Side chains at the interface of a minibinder and a Nudix protein

The starting design was an 85-residue minibinder that rested three of its helices against a Nudix/MutT family protein from Chlorobiaceae.

Starting design: MELERTKLESLKRSGGILEALKREVPLAIPVFIEKPEEFLKGLDRREERYLKLAESEEEREEVREAFREVREEFLRLVEERRRRQ

Target: MLMPKATVGAIIHPSESERSTILLTRRNVNPFKDHWCLPGGHIDDYESVENAVVREVKEETNLDFAPETFVGWFEEIFPEHNFHAVALVFAGTGSGALQSQPEEVADMAWFALDDALSMPIAFTHNLVLQHYARSLEK

This is the structural model for those sequences.
């Protein structure tokens, strides 16, 4: 029986003054292998949402993520992939030197937010980024 | 300047600019088949950005060639997908 999962996602800027630039990871696992996506993952048992996003970013990218804004929650419903989650997304800054976890992350790169909006992005992270980009226009 | 150079180096690190962009093409088809011009406009913006980051004529030529090949391949696959329907 498939049970919905709780996940976190991170919109990571290199600094507070560079909010038009975000980090994406290229997935090395299914579903959506080879698609770029937001860093993130499942919330562990008894783990707070903020601790989960900091931990997942550290594990996948080696960056120290400072969540500054709760962007929102987003449904990820993909029965064709046996995947059902609610993603809680934060935006903030990341510091340190990038180092990937090659088993799950094939690549990492900084992208202009506008470029990411026109890329084949995993899950519903394209909608997440569209929502976030609109919020920055105000 | 360090962040902008890191973007170009990341593309080079993934087996070169062409290889990184080519990986996107088959993934872009199911996403953009209904609006292929959106993917193409995105490629135009990225090409312009990477040309500004290039530091030599050799790098600029590599960028131009990579984007030309990716556009051609994307359009070829769009045409193939539409003919199957």
């Amino acid at each position: 029986m498939l049970m919905p999962k709780a996940t976190v996602g991170a919109i990571i800027h290199p600094s507070e003054s560079e909010r038009s630039t975000i980090l994406l990871t290229r997935r090395n696992v299914n579903p959506f292998k080879d698609h770029w996506c937001l860093p993130g993952g499942h919330i562990d048992d008894y783990e707070s949402v903020e601790n989960a996003v900091v931990r997942e970013v550290k594990e996948e990218t080696n960056l120290d993520f400072a969540p500054e804004t709760f962007v929102g929650w987003f449904e990820e419903i993909f029965p064709e992939h046996n995947f059902h989650a609610v993603a809680l997304v934060f935006a903030g800054t990341g510091s340190g030197a990038l180092q990937s976890q090659p088993e799950e992350v094939a690549d990492m790169a900084w992208f202009a937010l506008d470029d990411a909006l026109s890329m084949p992005i995993a899950f519903t992270h394209n909608l997440v980024l569209q929502h976030y980009a609109r919020s920055l226009e105000k | 300047m360090e962040l902008e150079r890191t973007k170009l180096e990341s593309l080079k690190r993934s087996g070169g600019i062409l290889e990184a962009l080519k990986r996107e093409v088959p993934l872009a088809i199911p996403v953009f088949i209904e609006k292929p011009e959106e993917f193409l406009k995105g490629l135009d913006r990225r090409e312009e950005r990477y040309l500004k980051l290039a530091e030599s004529e050799e790098e600029r030529e590599e960028v131009r060639e990579a984007f030309r090949e990716v556009r051609e391949e994307f359009l070829r696959l769009v045409e193939e997908r539409r003919r199957r329907q």

The binder's opening loop and first helix lay along a target strand, touching Asp107, Ala109 and Trp110. Its second helix gathered several side chains around the target's Pro120, and its third brought two arginines to the target's Asp115. The structures were all computed, and every verdict on binding was a prediction from a modeled interface, with nothing measured. Each mutant was compared with the best design so far, the incumbent.

We began with Arg5Phe, in the binder's opening loop, where the arginine had no lasting contact with the target. Predicted binding was essentially unchanged, and the starting design stayed. The phenylalanine found no regular partner either, which probably explains the indifference.

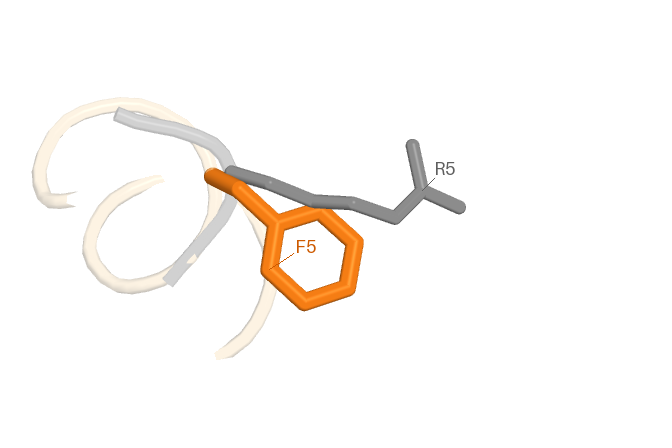
Arg5Phe, with the old side chain gray and the new one orange; target residues, blue in close-ups, were too distant to draw here. In every panel, a dashed line is a polar contact in that particular model; the text follows the consensus of the predictions, so the two can differ.

Arg49Lys altered a third-helix arginine that lay against the target's Ala112 and formed a salt bridge with its Asp115. This mutant ranked lower. It could not be placed reliably on the target despite keeping the positive charge, suggesting that arginine's reach or its broad guanidinium group mattered.

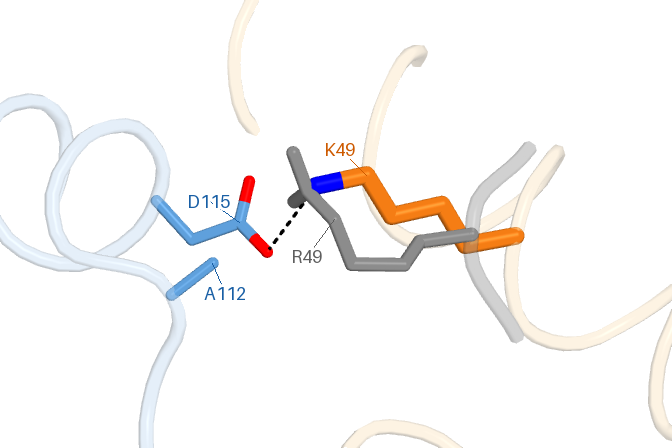
Arg49Lys beside the target's Ala112 and Asp115.

One turn away, Arg46Pro replaced the other binder arginine in contact with the target's Asp115. Predicted binding was reduced, and no dependable arrangement of the complex emerged. Losing the arginine contact may have been enough, although proline also tends to disrupt the middle of a helix.

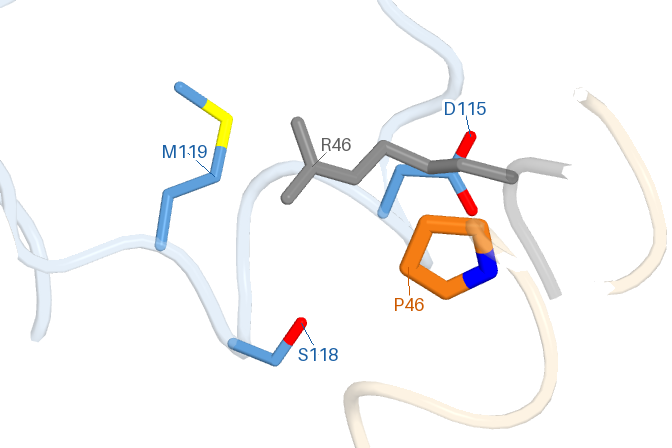
Arg46Pro with target residues Asp115, Ser118 and Met119.

Gly42His added a side chain where the third helix only grazed the target's Ser118. The substitution was computed to be unfavorable. The binder's placement became uncertain, perhaps because a ring needed more room than this close approach allowed.

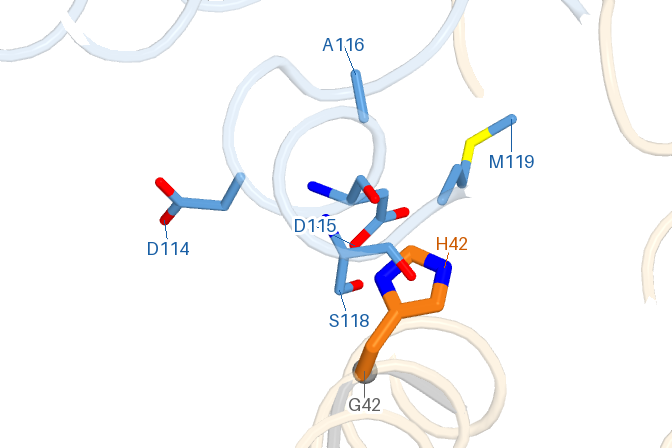
Gly42His, laid onto the earlier design's pose, near the target's Asp114, Asp115, Ser118 and Met119.

With Arg46Tyr, an aromatic ring took the place of the arginine resting on the target's Asp115. It ranked below the incumbent, and the model gave no trustworthy contacts. Tyrosine offered bulk and a hydroxyl, but presumably could not replace a positive charge beside an aspartate.

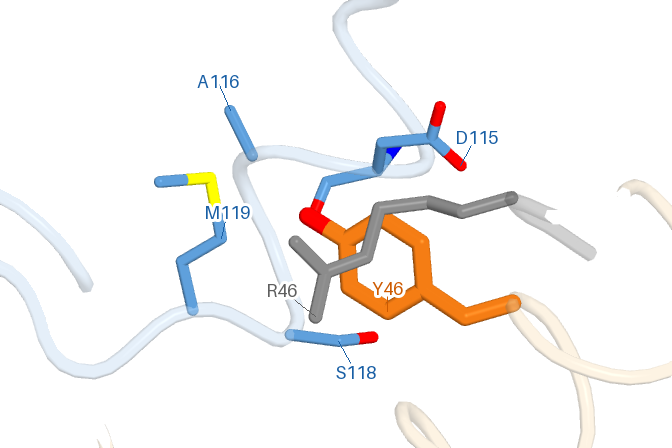
Arg46Tyr among target residues Asp115, Ala116, Ser118 and Met119.

Arg46Leu exchanged the same neighbor of the target's Asp115 for a compact hydrophobic residue. Predicted binding fell, with the docking left unresolved. Leucine is comfortable in helices, so the loss seemed to concern side-chain chemistry more than helix stability.

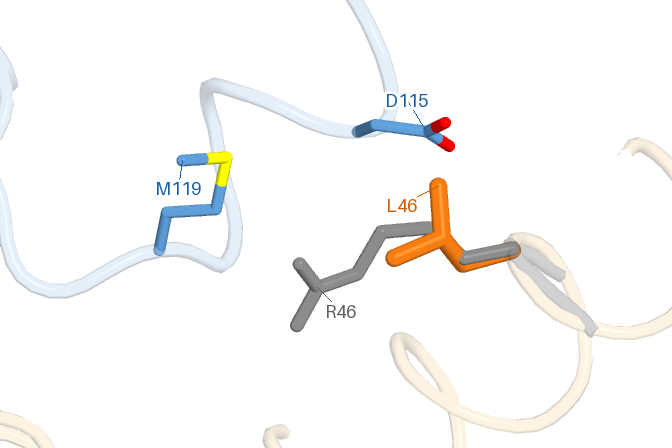
Arg46Leu, superposed on the earlier pose, with the target's Asp115 and Met119.

Arg46Met put a long, flexible, neutral chain where the arginine had met the target's Asp115. This too ranked lower and lacked a well-defined position on the target. Length and flexibility apparently did not suffice without the charged tip.

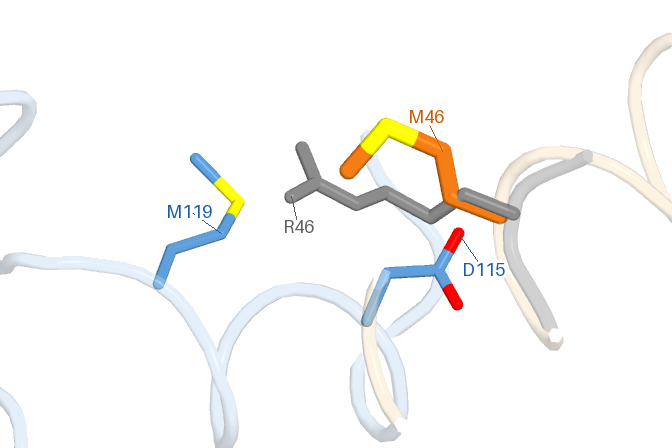
Arg46Met, overlaid on the earlier pose, beside target residues Asp115 and Met119.

Arg49Thr shortened the binder residue that touched the target's Ala112 and paired with its Asp115. The change was computed to be unfavorable, and the complex was poorly defined. Threonine cannot form that salt bridge, and together with the lysine result this pointed to a need for both charge and shape.

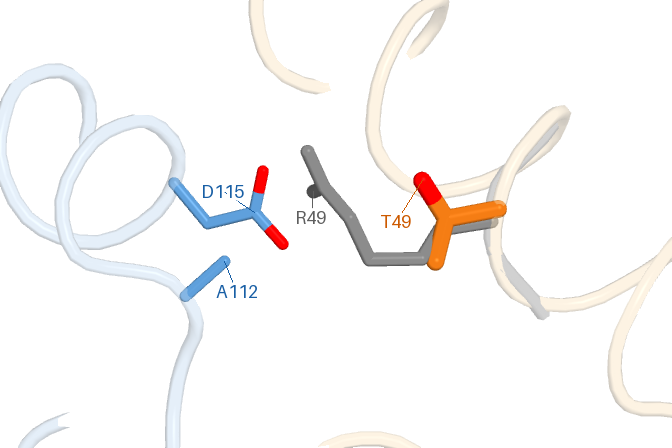
Arg49Thr, placed in the earlier pose, with the target's Ala112 and Asp115.

In the second helix, Leu27Glu replaced a leucine nestled against the target's Asp34, His35 and Pro120. Predicted binding was reduced. No reliable contacts could be read, but the likely trouble was a negative charge brought near Asp34, along with poorer nonpolar cover for the proline.

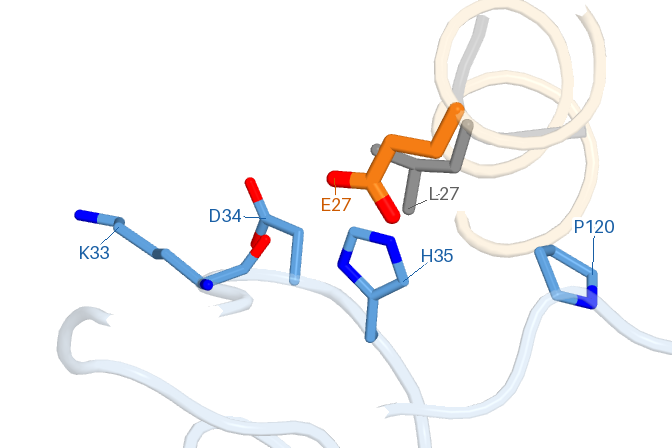
Leu27Glu, laid onto the earlier pose, with target residues Lys33, Asp34, His35 and Pro120.

Phe39Tyr added a hydroxyl to a third-helix ring that brushed the target's Ser118 and Pro120. The mutant ranked higher and became the incumbent. The tyrosine touched those residues just as lightly, while the binder's Ala28 now met Pro120. The second helix may have settled a little differently, though the tyrosine's own contacts did not explain the gain.

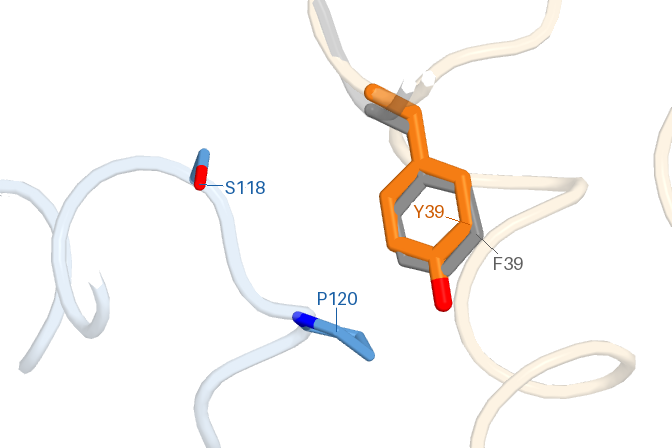
Phe39Tyr near the target's Ser118 and Pro120.

Phe32Leu removed a second-helix ring that, in this incumbent, leaned on the target's Ser118 and Met119. Predicted binding dropped sharply, and the model no longer settled on a placement. Leucine is also hydrophobic, so the larger, flatter surface of phenylalanine was probably what this patch required.

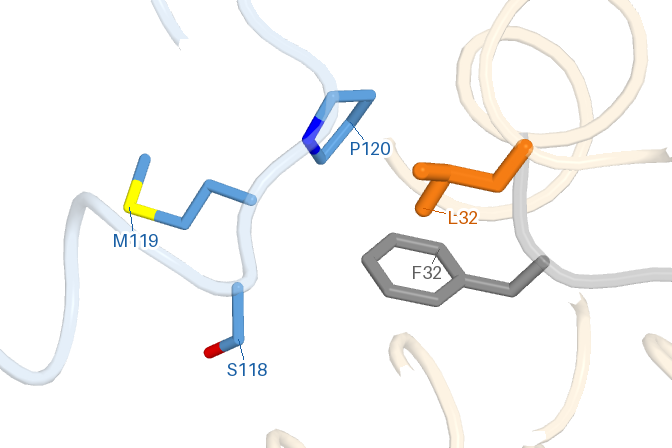
Phe32Leu with target residues Ser118, Met119 and Pro120.

Near the beginning of the first helix, Lys7Pro replaced a lysine that by then lay against the target's Phe111. Predicted binding was greatly improved, and the substitution was carried forward with Tyr39. The proline contacted both Trp110 and Phe111 of the target. Elsewhere, the binder's Ser14 regained a hydrogen bond to target Asp107, and its Arg49 gained packing against target Asp115. Proline suits the first turn of a helix and sits well on aromatic rings, so it may have stiffened this segment while improving its fit.

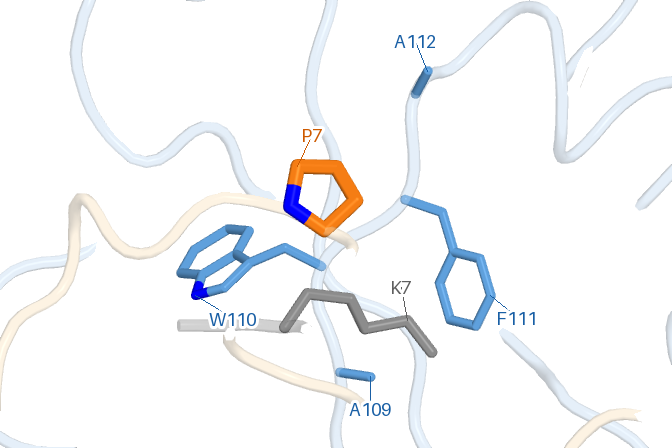
Lys7Pro alongside the target's Ala109, Trp110, Phe111 and Ala112.

Ser10His enlarged a first-helix serine that touched the target's Ala109 and hydrogen-bonded to the backbone of its Trp110. The mutant ranked lower. Histidine kept the Ala109 contact and both touched and hydrogen-bonded to the target's Asp107, but this apparently did not repay the loss of the backbone bond.

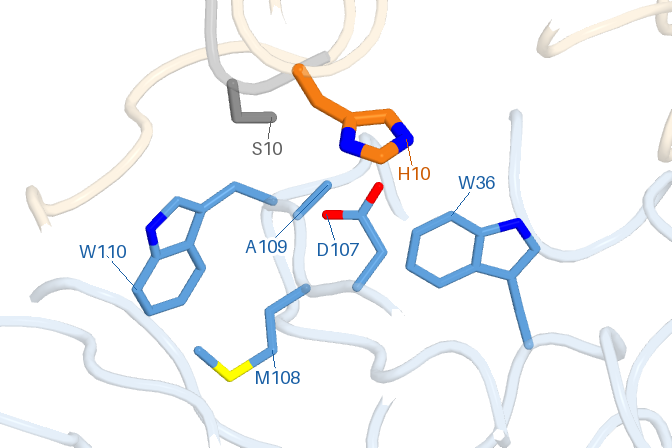
Ser10His with target residues Trp36, Asp107, Met108, Ala109 and Trp110.

Ser10Asn offered an amide in place of the same serine, beside the target's Ala109 and Trp110 backbone. It was computed to be strongly unfavorable. Only the Ala109 contact remained. Asparagine lost the hydrogen bond without finding another, which may be why it fared worse than histidine.

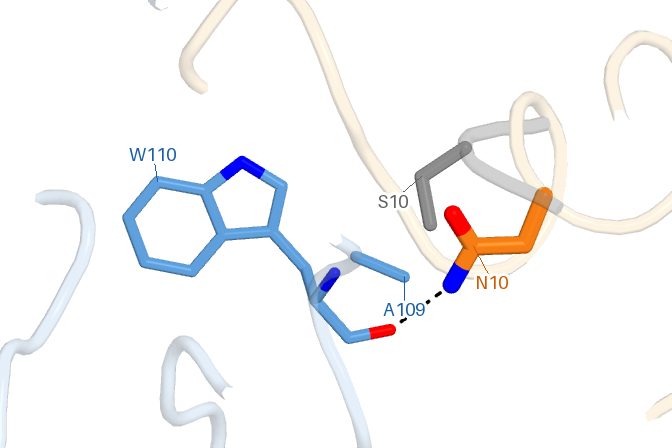
Ser10Asn next to the target's Ala109 and Trp110.

Leu27Ile moved the branch point of the binder side chain lying on the target's Asp34, His35 and Pro120. Predicted binding was about the same, so the incumbent kept its leucine. Isoleucine held His35 and Pro120 but left Asp34, and the bond from binder Ser14 to target Asp107 disappeared. Nonpolar cover over His35 and Pro120 seemed to be the main job here.

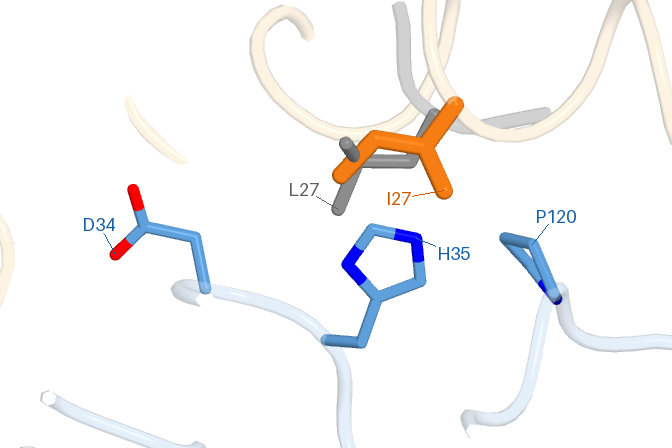
Leu27Ile with target residues Asp34, His35 and Pro120.

Glu24Lys reversed the charge of a second-helix residue that rested against the target's Pro120. This mutant ranked far lower, with no credible docking. A contact with proline did not explain such sensitivity; possibly the glutamate helped balance nearby positive charges, such as the binder's Arg23 and the target's Arg26.

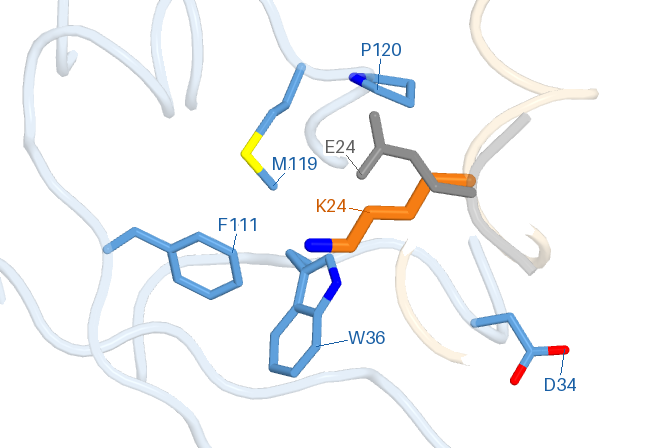
Glu24Lys, overlaid on the earlier pose, with the target's Asp34, Trp36, Phe111, Met119 and Pro120.

Arg46Ile changed an arginine that now touched the target's Met119 as well as its Asp115. Predicted binding was severely reduced, and the binder's position was left in doubt. Like every other replacement here, isoleucine removed the positive charge near Asp115, the likeliest common cause.

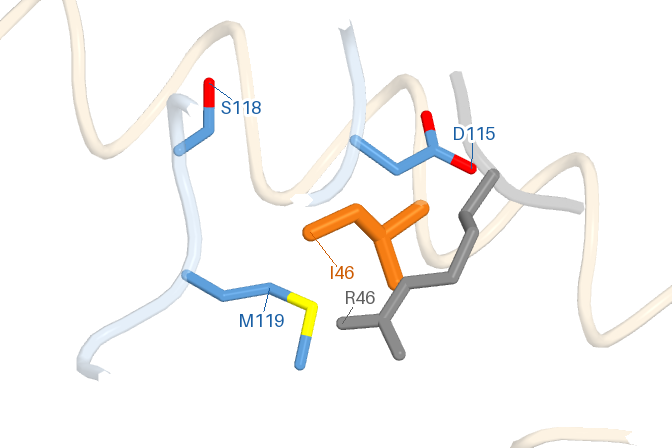
Arg46Ile beside target residues Asp115, Ser118 and Met119.

Ser10Pro substituted a ring for the serine that met the target's Ala109 and bonded to its Trp110 backbone. The result ranked far below the incumbent. Proline touched the target's Asp107 and Ala109 without a hydrogen bond, and the binder's Pro7 came away from Trp110. Beyond removing the hydroxyl, a proline this much further into the helix may have distorted it.

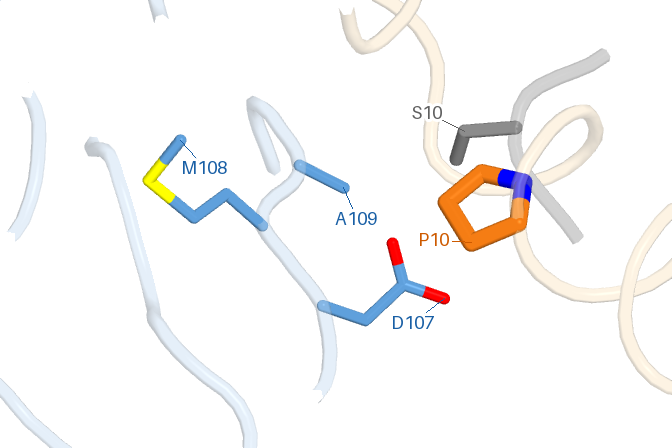
Ser10Pro, with the old binder laid onto the new pose, near the target's Asp107, Met108 and Ala109.

Arg5Phe was then made in the incumbent carrying Pro7 and Tyr39, where the loop arginine just skimmed the target's Trp110. Predicted binding improved, and the substitution was kept. Phenylalanine settled against the target's Leu98 and Met108, and its backbone hydrogen-bonded to that of Trp110, while the binder's Leu27 lost touch with target Asp34. The same substitution had been neutral in the starting design. Plausibly Pro7 had brought the loop within reach of this hydrophobic patch, although its role was not separated from that of Tyr39.

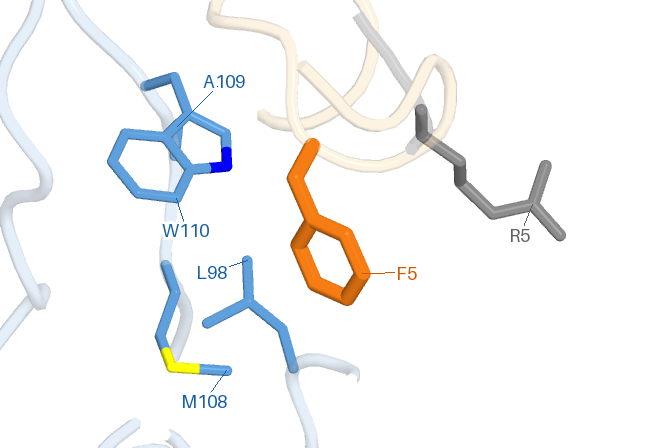
Arg5Phe, with the old binder superposed on the new pose, beside the target's Leu98, Met108, Ala109 and Trp110.

That mutant, combining Arg5Phe, Lys7Pro and Phe39Tyr, was the best overall. It ranked far above the start, and its interface was modeled with confidence.

Final design: MELEFTPLESLKRSGGILEALKREVPLAIPVFIEKPEEYLKGLDRREERYLKLAESEEEREEVREAFREVREEFLRLVEERRRRQ

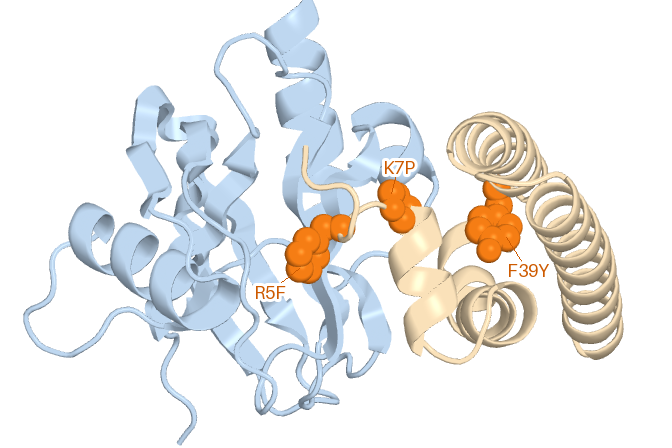
The final complex, with the target pale blue, the binder pale orange and the side chains that differ from the start as orange spheres.

So what did this target want from a binder? Along its strand from Asp107 to Phe111, the predictions favored a proline at binder position 7 against the two aromatic rings and, in that setting, a phenylalanine at position 5 on target Leu98 and Met108. Binder position 10 did best as a small, hydrogen-bonding serine, though its partners shifted: in the final model it touched target Trp36 and bonded to Asp107. That aspartate also took a hydrogen bond from the binder's Ser14 and a salt bridge from its Arg13.

Around the target's Pro120, the predictions favored a largely nonpolar cradle, built from the binder's aromatic Phe32, leucine or isoleucine at 27, Ala28 and Val31, with glutamate retained at 24 and tyrosine nearby at 39. Facing the target's Asp115, they favored arginine at both binder positions 46 and 49. The changes to avoid were replacing either arginine, even with lysine at 49, shrinking the ring at 32, putting an acid at 27, reversing the charge at 24, adding bulk at 42, and exchanging the serine at 10 for something larger or more rigid.